The target is a bacterial nucleotidyltransferase, possibly a single domain of the enzyme, and the binder is a nanobody.

Target sequence: MSTEVRWHYRFRNFSRAYTLLREALEREVAELNELEREGVIQRFEYTFELAWLTLKDRLEYDGVVLATVTPRNVIREAFAAKLITDGAAWTDMLTDRNLMSHTYDFARFETVIENIRNRYLALLDDLYQRFGLEALE

Starting nanobody: QVQLQESGGGLVEAGGSLRLSCLGSGLSARILLFGWFRQAPGKEREFVASITKFGLMPNYADSVKGRFTISRDNAKNTVYLQMSSLKPEDTAVYYCAGLDGGGGSVWGQGTQVTVSS

The two are predicted to dock like this:
Amino acid sequence: MSTEVRWHYRFRNFSRAYTLLREALEREVAELNELEREGVIQRFEYTFELAWLTLKDRLEYDGVVLATVTPRNVIREAFAAKLITDGAAWTDMLTDRNLMSHTYDFARFETVIENIRNRYLALLDDLYQRFGLEALE
Amino acid sequence: QVQLQESGGGLVEAGGSLRLSCLGSGLSARILLFGWFRQAPGKEREFVASITKFGLMPNYADSVKGRFTISRDNAKNTVYLQMSSLKPEDTAVYYCAGLDGGGGSVWGQGTQVTVSS
Repeated sequence: MSTEVRWHYRFRNFSRAYTLLREALEREVAELNELEREGVIQRFEYTFELAWLTLKDRLEYDGVVLATVTPRNVIREAFAAKLITDGAAWTDMLTDRNLMSHTYDFARFETVIENIRNRYLALLDDLYQRFGLEALE
Repeated sequence: QVQLQESGGGLVEAGGSLRLSCLGSGLSARILLFGWFRQAPGKEREFVASITKFGLMPNYADSVKGRFTISRDNAKNTVYLQMSSLKPEDTAVYYCAGLDGGGGSVWGQGTQVTVSS
């Protein structure tokens, strides 16, 4: 790696995770067994972790001083800085991610995966496209 | 090894049209984000348009909105830039670029577009 720009490095890891999540979501949830469904959810959790950390690193690169480094605060600051749109949807995504971390209810996995597909994937798509274009420039 | 090759550049009169093509080879199917960029002599490279594999609305620079259309043919591994209502200020070398699945970038070598008045 020839550059020490932290948010670029973090975004590369996000891009890798995002690509794998996208591939896992190509199949319908009804075609997935329980282990595969758990795998999709783990890929989403990892991708989301890298997403908010990419936002954190970018905010710091832009000179924003973060009083508190938490996913919720980073999302709020990223929205204020116009790095993301639809801050409410990002907050809902954080809430659902946290609920996933505290449950072993396999019956909910189908509903969670459909929520990821139908609502949260678009948020990650926008992040990928925006920061991907900046990484190209 | 992913390679991108642009074609379709040339000389055209103001008000005319051209279609640029960007042919991908190698692992280009894993490229989820493609972009067109351009660089006029003595200027910095600038963004023109981008498209994703997953059907989000394409993005365009303000200077080309309504005149340029980006599209993708996944079966042919080709991204197109349809340029219409061309102006002399559109004169530049146009580059195709993509972001691979590992977060790295790949660039074509460029194609010259010259718009005469």

The site is almost entirely helical, drawing on target residues from Phe11 to Glu26 and from Asp125 to Glu137. Both chains are numbered sequentially, without antibody numbering. The structures and outcomes below are model predictions, and none has been tested experimentally.

## Design 1: positions 32 and 104

Changing leucine 32 to asparagine and glycine 104 to serine has a favorable predicted effect on binding. In CDR1, Leu32 lies against the target's Tyr18, Thr19 and Tyr128. Asn32 keeps the Tyr128 contact and hydrogen-bonds to Thr19, plausibly a better match for that polar neighbor. Ser104 in CDR3 only grazes the target's Arg12. The pair becomes the current lead.

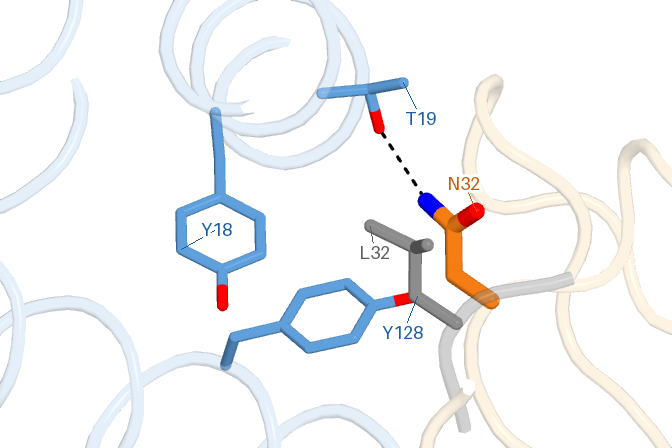
Leucine 32 to asparagine beside Tyr18, Thr19 and Tyr128, with the old side chain gray, the new one orange and target residues blue. Here and below, any dashes link polar atoms that lie close in one sampled model; a bond that most other predictions lack is treated as absent in the text.

## Design 2: positions 54 and 99

Relative to the current lead, phenylalanine 54 to glutamine with leucine 99 to isoleucine is predicted to strongly disfavor complex formation. In CDR2, Gln54 still meets the target's Arg22 but loses the ring's packing against Tyr18. In CDR3, Ile99 trades the target's Phe11 for Tyr128. Either change could be responsible, and neither is kept.

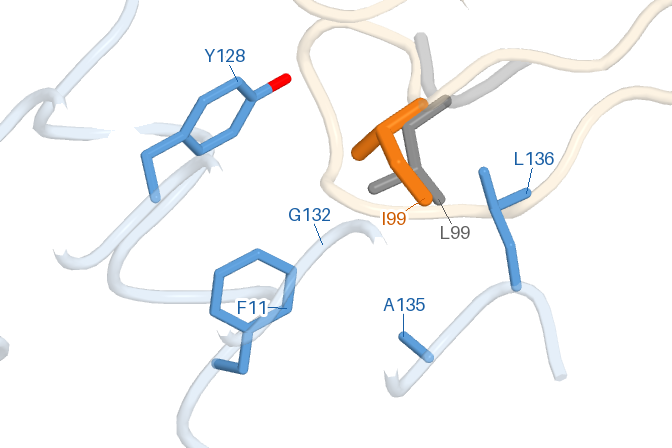
Leucine 99 to isoleucine among the target's Phe11, Tyr128, Gly132, Ala135 and Leu136.

## Design 3: positions 101, 102 and 103

With glycine 101 to lysine, glycine 102 to aspartate and glycine 103 to valine, predicted affinity goes up. The glycines offered backbone hydrogen bonds and glancing contacts. Now Asp102 forms a salt bridge with the target's Arg16, and Val103 packs against Phe11 and Arg12. Lys101 rests on Thr19, though its charge sits close to that of Arg16. Replacing glycines may also stiffen CDR3. All three enter the lead.

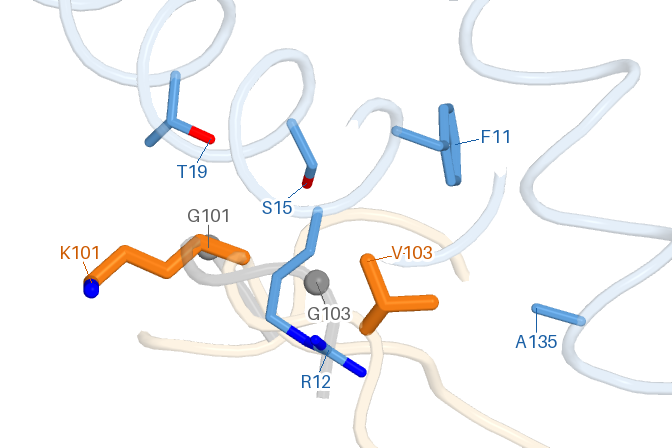
Glycine 101 to lysine and glycine 103 to valine near the target's Phe11, Arg12, Ser15 and Thr19.

## Design 4: positions 32 and 102

When asparagine 32 to leucine and aspartate 102 to tyrosine are introduced, the modelled complex is much weaker. The hydrogen bond to the target's Thr19 disappears, and so does the Arg16 salt bridge, with Tyr102 simply lying against Arg12 and Arg16. Losing both polar interactions probably explains the drop. The lead stands.

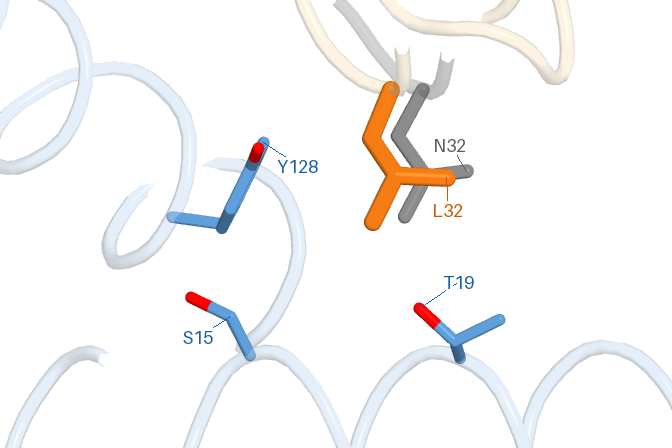
Asparagine 32 to leucine beside the target's Ser15, Thr19 and Tyr128.

## Design 5: positions 101 and 102

Lysine 101 to glutamate with aspartate 102 to tyrosine gives a predicted loss of affinity. Glu101 removes the like-charge pairing with the target's Arg16 but forms no salt bridge to replace that of Asp102. The loss is milder than in design 4, hinting that Asn32 matters or that Glu101 partly compensates. Both are dropped.

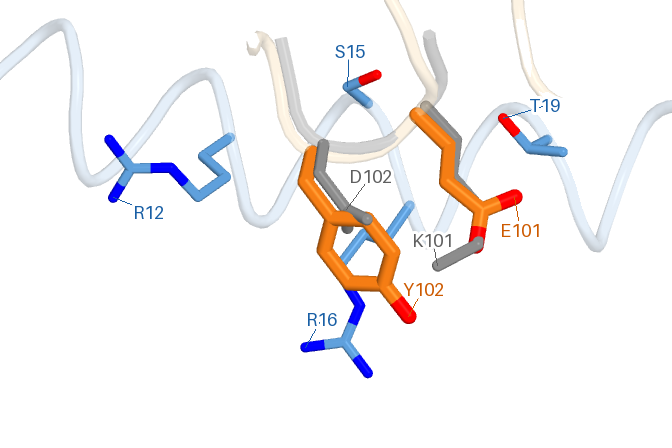
Lysine 101 to glutamate and aspartate 102 to tyrosine near the target's Arg12, Ser15, Arg16 and Thr19.

## Design 6: positions 33, 50 and 101

The combination of leucine 33 to asparagine, serine 50 to glycine and lysine 101 to arginine is predicted to be sharply affinity-lowering. It has no reliable placement, so we can only consider what is removed. In the lead, Leu33 nestles among the target's Tyr128, Gln129, Gly132 and Leu133, while Ser50 in CDR2 hydrogen-bonds to Gln129. Disturbing both may undermine the interface. The lead is unchanged.

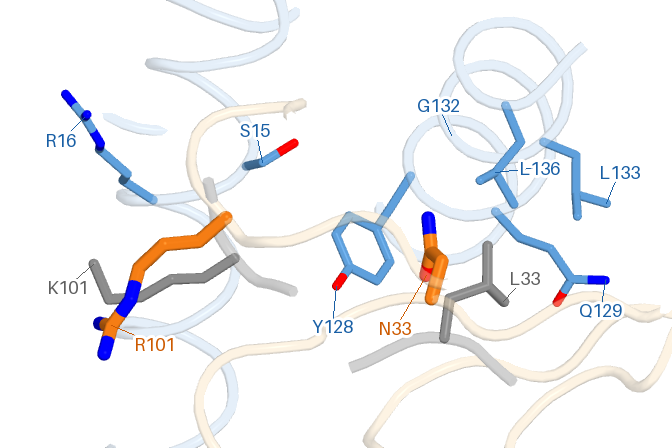
Leucine 33 to asparagine and lysine 101 to arginine, with the target's Ser15, Arg16, Tyr128, Gln129 and Leu133.

## Design 7: positions 52, 99 and 102

Threonine 52 to tryptophan, leucine 99 to isoleucine and aspartate 102 to glycine have a very unfavorable computed effect on binding. The binding arrangement is again uncertain. Tryptophan may be too bulky where Thr52 meets the target's Tyr128 and Gln129, and glycine cannot make the Arg16 salt bridge. None carries forward.

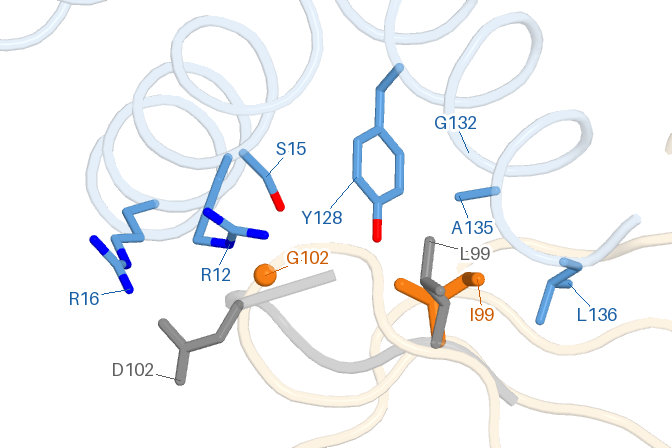
Leucine 99 to isoleucine and aspartate 102 to glycine, overlaid on the earlier design's pose near the target's Arg12, Arg16 and Leu136.

## Design 8: positions 52 and 99

Threonine 52 to leucine with leucine 99 to threonine seems, in the model, to leave complex formation about the same. Leu52 extends its packing to the target's Asp125, while the smaller Thr99 keeps Leu136 but loses Gly132 and Ala135. A gain and a loss may be cancelling. The lead stays.

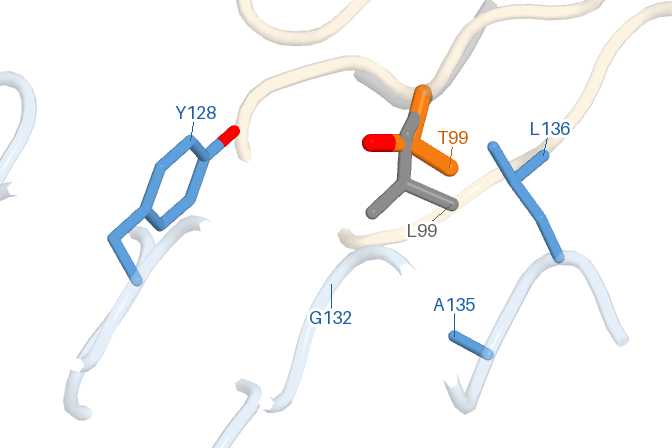
Leucine 99 to threonine beside the target's Tyr128, Gly132, Ala135 and Leu136.

## Design 9: positions 32, 33 and 97

With asparagine 32 to tryptophan, leucine 33 to threonine and alanine 97 to aspartate, predicted affinity falls steeply. No dependable pose emerges. Ala97, at the base of CDR3, touches the target's Leu136, an unwelcoming neighbor for a charge. The CDR1 substitutions may also disrupt the fit around Thr19 and Tyr128. All are discarded.

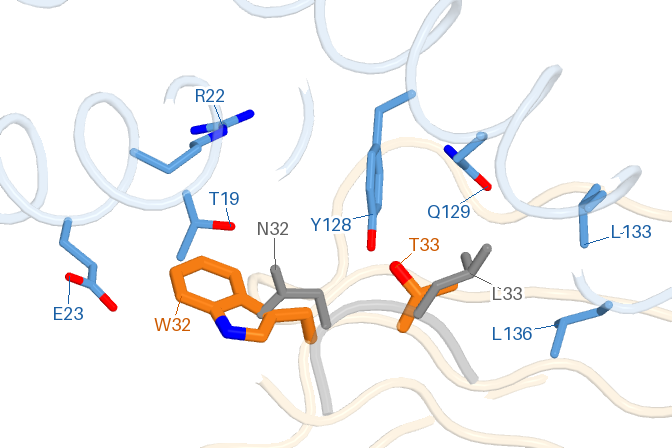
Leucine 33 to threonine and asparagine 32 to tryptophan, overlaid on the earlier design's pose near the target's Thr19, Tyr128 and Leu133.

## Design 10: positions 32 and 54

When asparagine 32 to serine and phenylalanine 54 to glycine are introduced, the modelled complex is weaker. Ser32 hydrogen-bonds to the target's Tyr128 instead of Thr19, and Gly54 gives up the packing on Tyr18 and Arg22 altogether. As in design 2, losing the ring is a plausible cost. The lead holds.

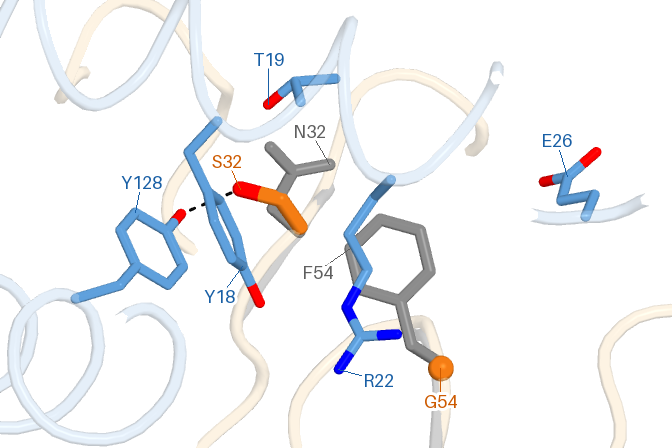
Asparagine 32 to serine and phenylalanine 54 to glycine near the target's Tyr18, Thr19, Arg22 and Tyr128.

## Design 11: positions 54 and 99

Phenylalanine 54 to histidine with leucine 99 to tyrosine brings a large predicted affinity loss, and the nanobody cannot be placed with confidence. Histidine is a more polar partner for the target's Tyr18, and tyrosine may crowd the surface at Gly132, Ala135 and Leu136. Neither is adopted.

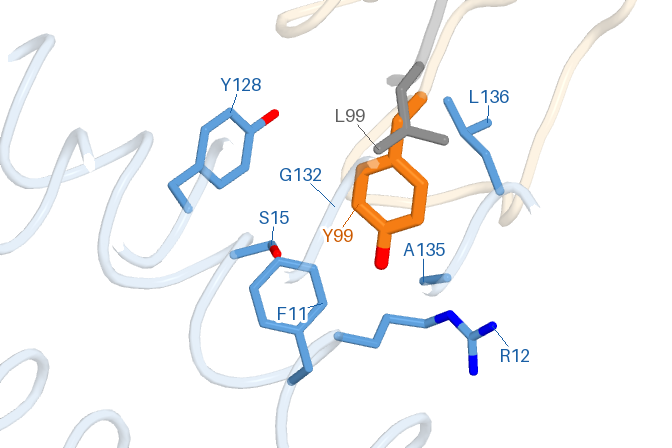
Leucine 99 to tyrosine among the target's Phe11, Tyr128, Gly132, Ala135 and Leu136.

## Design 12: positions 52 and 55

The pairing of threonine 52 to leucine and glycine 55 to serine is predicted to be affinity-enhancing. Leu52 again spans the target's Asp125, Tyr128 and Gln129, this time with Leu99 intact. Ser55 only brushes Arg22 and Asp125, and neighboring Phe54 gains a contact with Glu23. Broader CDR2 packing is a likely explanation, though the two contributions cannot be separated. This becomes the current lead.

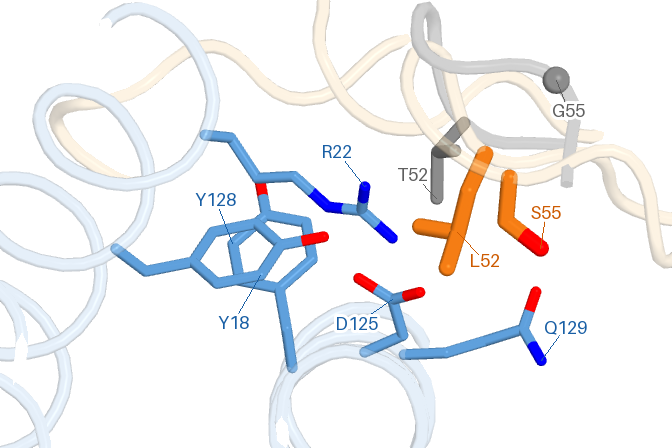
Threonine 52 to leucine and glycine 55 to serine beside the target's Arg22, Asp125, Tyr128 and Gln129.

## Design 13: positions 55 and 99

Serine 55 to phenylalanine with leucine 99 to methionine has essentially no predicted effect on binding. Phe55 lies against the target's Asp125, and the flexible Met99 reaches Phe11 and Tyr128 while losing Ala135. The added contacts bring no evident benefit, and the lead is retained.

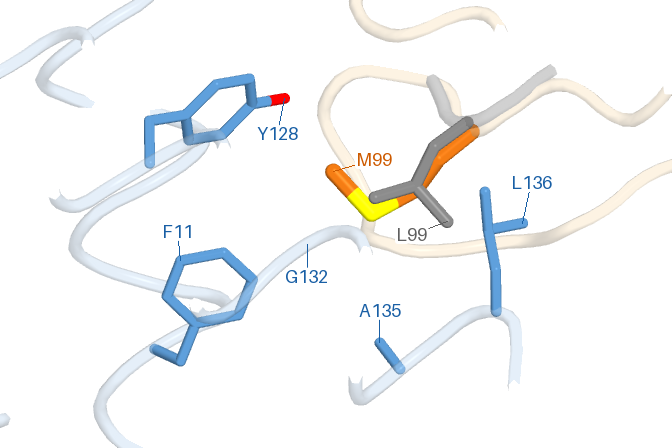
Leucine 99 to methionine among the target's Phe11, Tyr128, Gly132, Ala135 and Leu136.

## Design 14: positions 101 and 102

Relative to the current lead, lysine 101 to glutamate with aspartate 102 to tyrosine is predicted to leave complex formation largely unaffected. The salt bridge goes, as in design 5, but here Glu101 adds a backbone hydrogen bond with the target's Arg16 while approaching the like-charged Glu23. The contacts do not clearly explain the different outcome, but the salt bridge appears dispensable in this setting. The lead keeps Lys101 and Asp102.

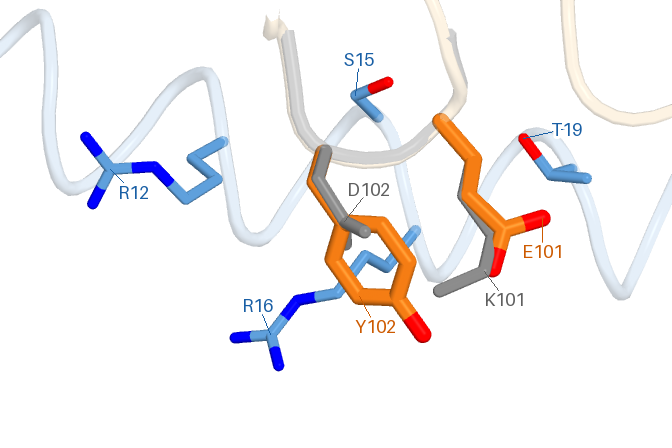
Lysine 101 to glutamate and aspartate 102 to tyrosine, with the target's Arg12, Ser15, Arg16 and Thr19.

## Design 15: positions 33 and 101

With leucine 33 to serine and lysine 101 to glutamine, predicted affinity goes down. Gln101 preserves the contacts with the target's Ser15 and Thr19 without the repulsive charge. Ser33, however, abandons Gln129, Gly132 and Leu133 and scarcely reaches Tyr128, which makes it the likelier cause. Neither is kept.

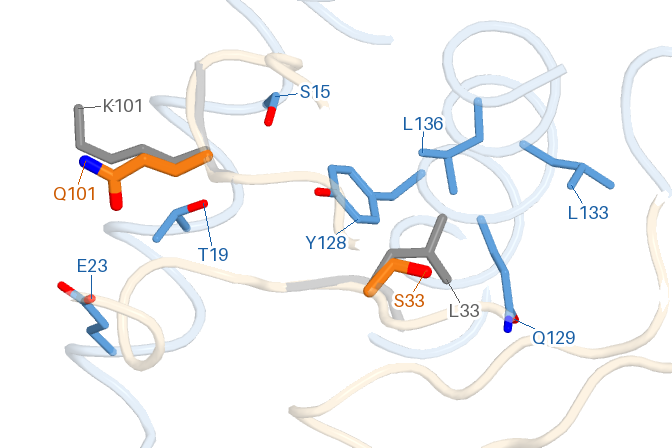
Lysine 101 to glutamine and leucine 33 to serine near the target's Ser15, Thr19, Tyr128 and Leu133.

## Design 16: positions 52, 98 and 99

When leucine 52 to isoleucine, glycine 98 to alanine and leucine 99 to isoleucine are introduced, the modelled complex is weaker. Ile52 keeps the same partners, Ala98 skims the target's Leu136 as glycine did, and Ile99 loses Ala135. Such small contact changes do not readily account for the result. The lead stands.

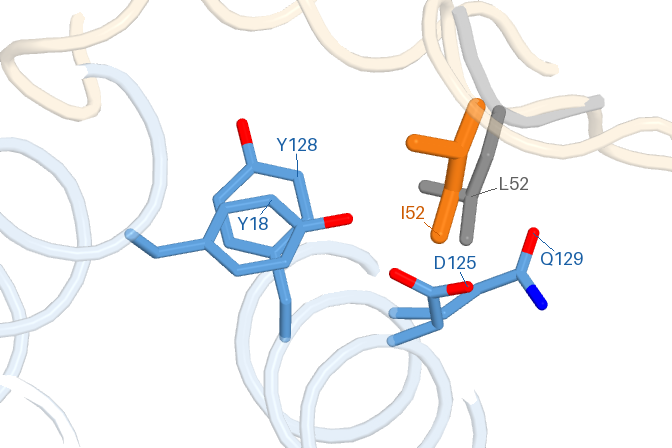
Leucine 52 to isoleucine beside the target's Tyr18, Asp125, Tyr128 and Gln129.

## What this target wants

The best design overall is design 12, which carries Asn32, Leu52, Ser55, Lys101, Asp102, Val103 and Ser104. It is predicted to bind far better than the starting nanobody, with a confidently modelled interface.

Its sequence: QVQLQESGGGLVEAGGSLRLSCLGSGLSARINLFGWFRQAPGKEREFVASILKFSLMPNYADSVKGRFTISRDNAKNTVYLQMSSLKPEDTAVYYCAGLDKDVSSVWGQGTQVTVSS

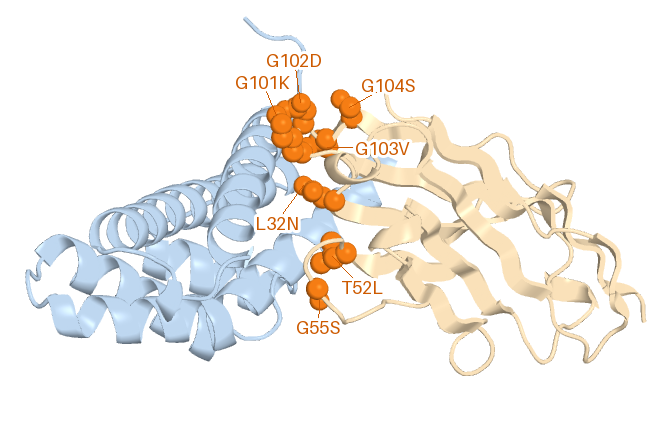
The whole final complex, with the target pale blue, the nanobody pale orange and side chains that differ from the start as orange spheres.

The predictions favor nonpolar packing along the target's helix from Asp125 to Leu136, supplied by the nanobody's Leu33, Leu52, Ala97 and Leu99. Framework residues Phe37, Phe47 and Trp107, which are never varied, extend that surface, and Ser50 hydrogen-bonds to the target's Gln129.

Across the target's other stretch, they favor mixed chemistry: Asn32 bonding to Thr19, Phe54 against Tyr18 and Arg22, Val103 against Phe11, and Asp102 opposite Arg16, although that salt bridge is not always needed. Positions 55 and 101 appear more forgiving.

The predictions argue against small or polar residues at 33, replacing Phe54 or Asn32, isoleucine or tyrosine at 99, tryptophan at 52 and a charge at 97. Every substitution is made alongside others, so these preferences remain inferences from combinations.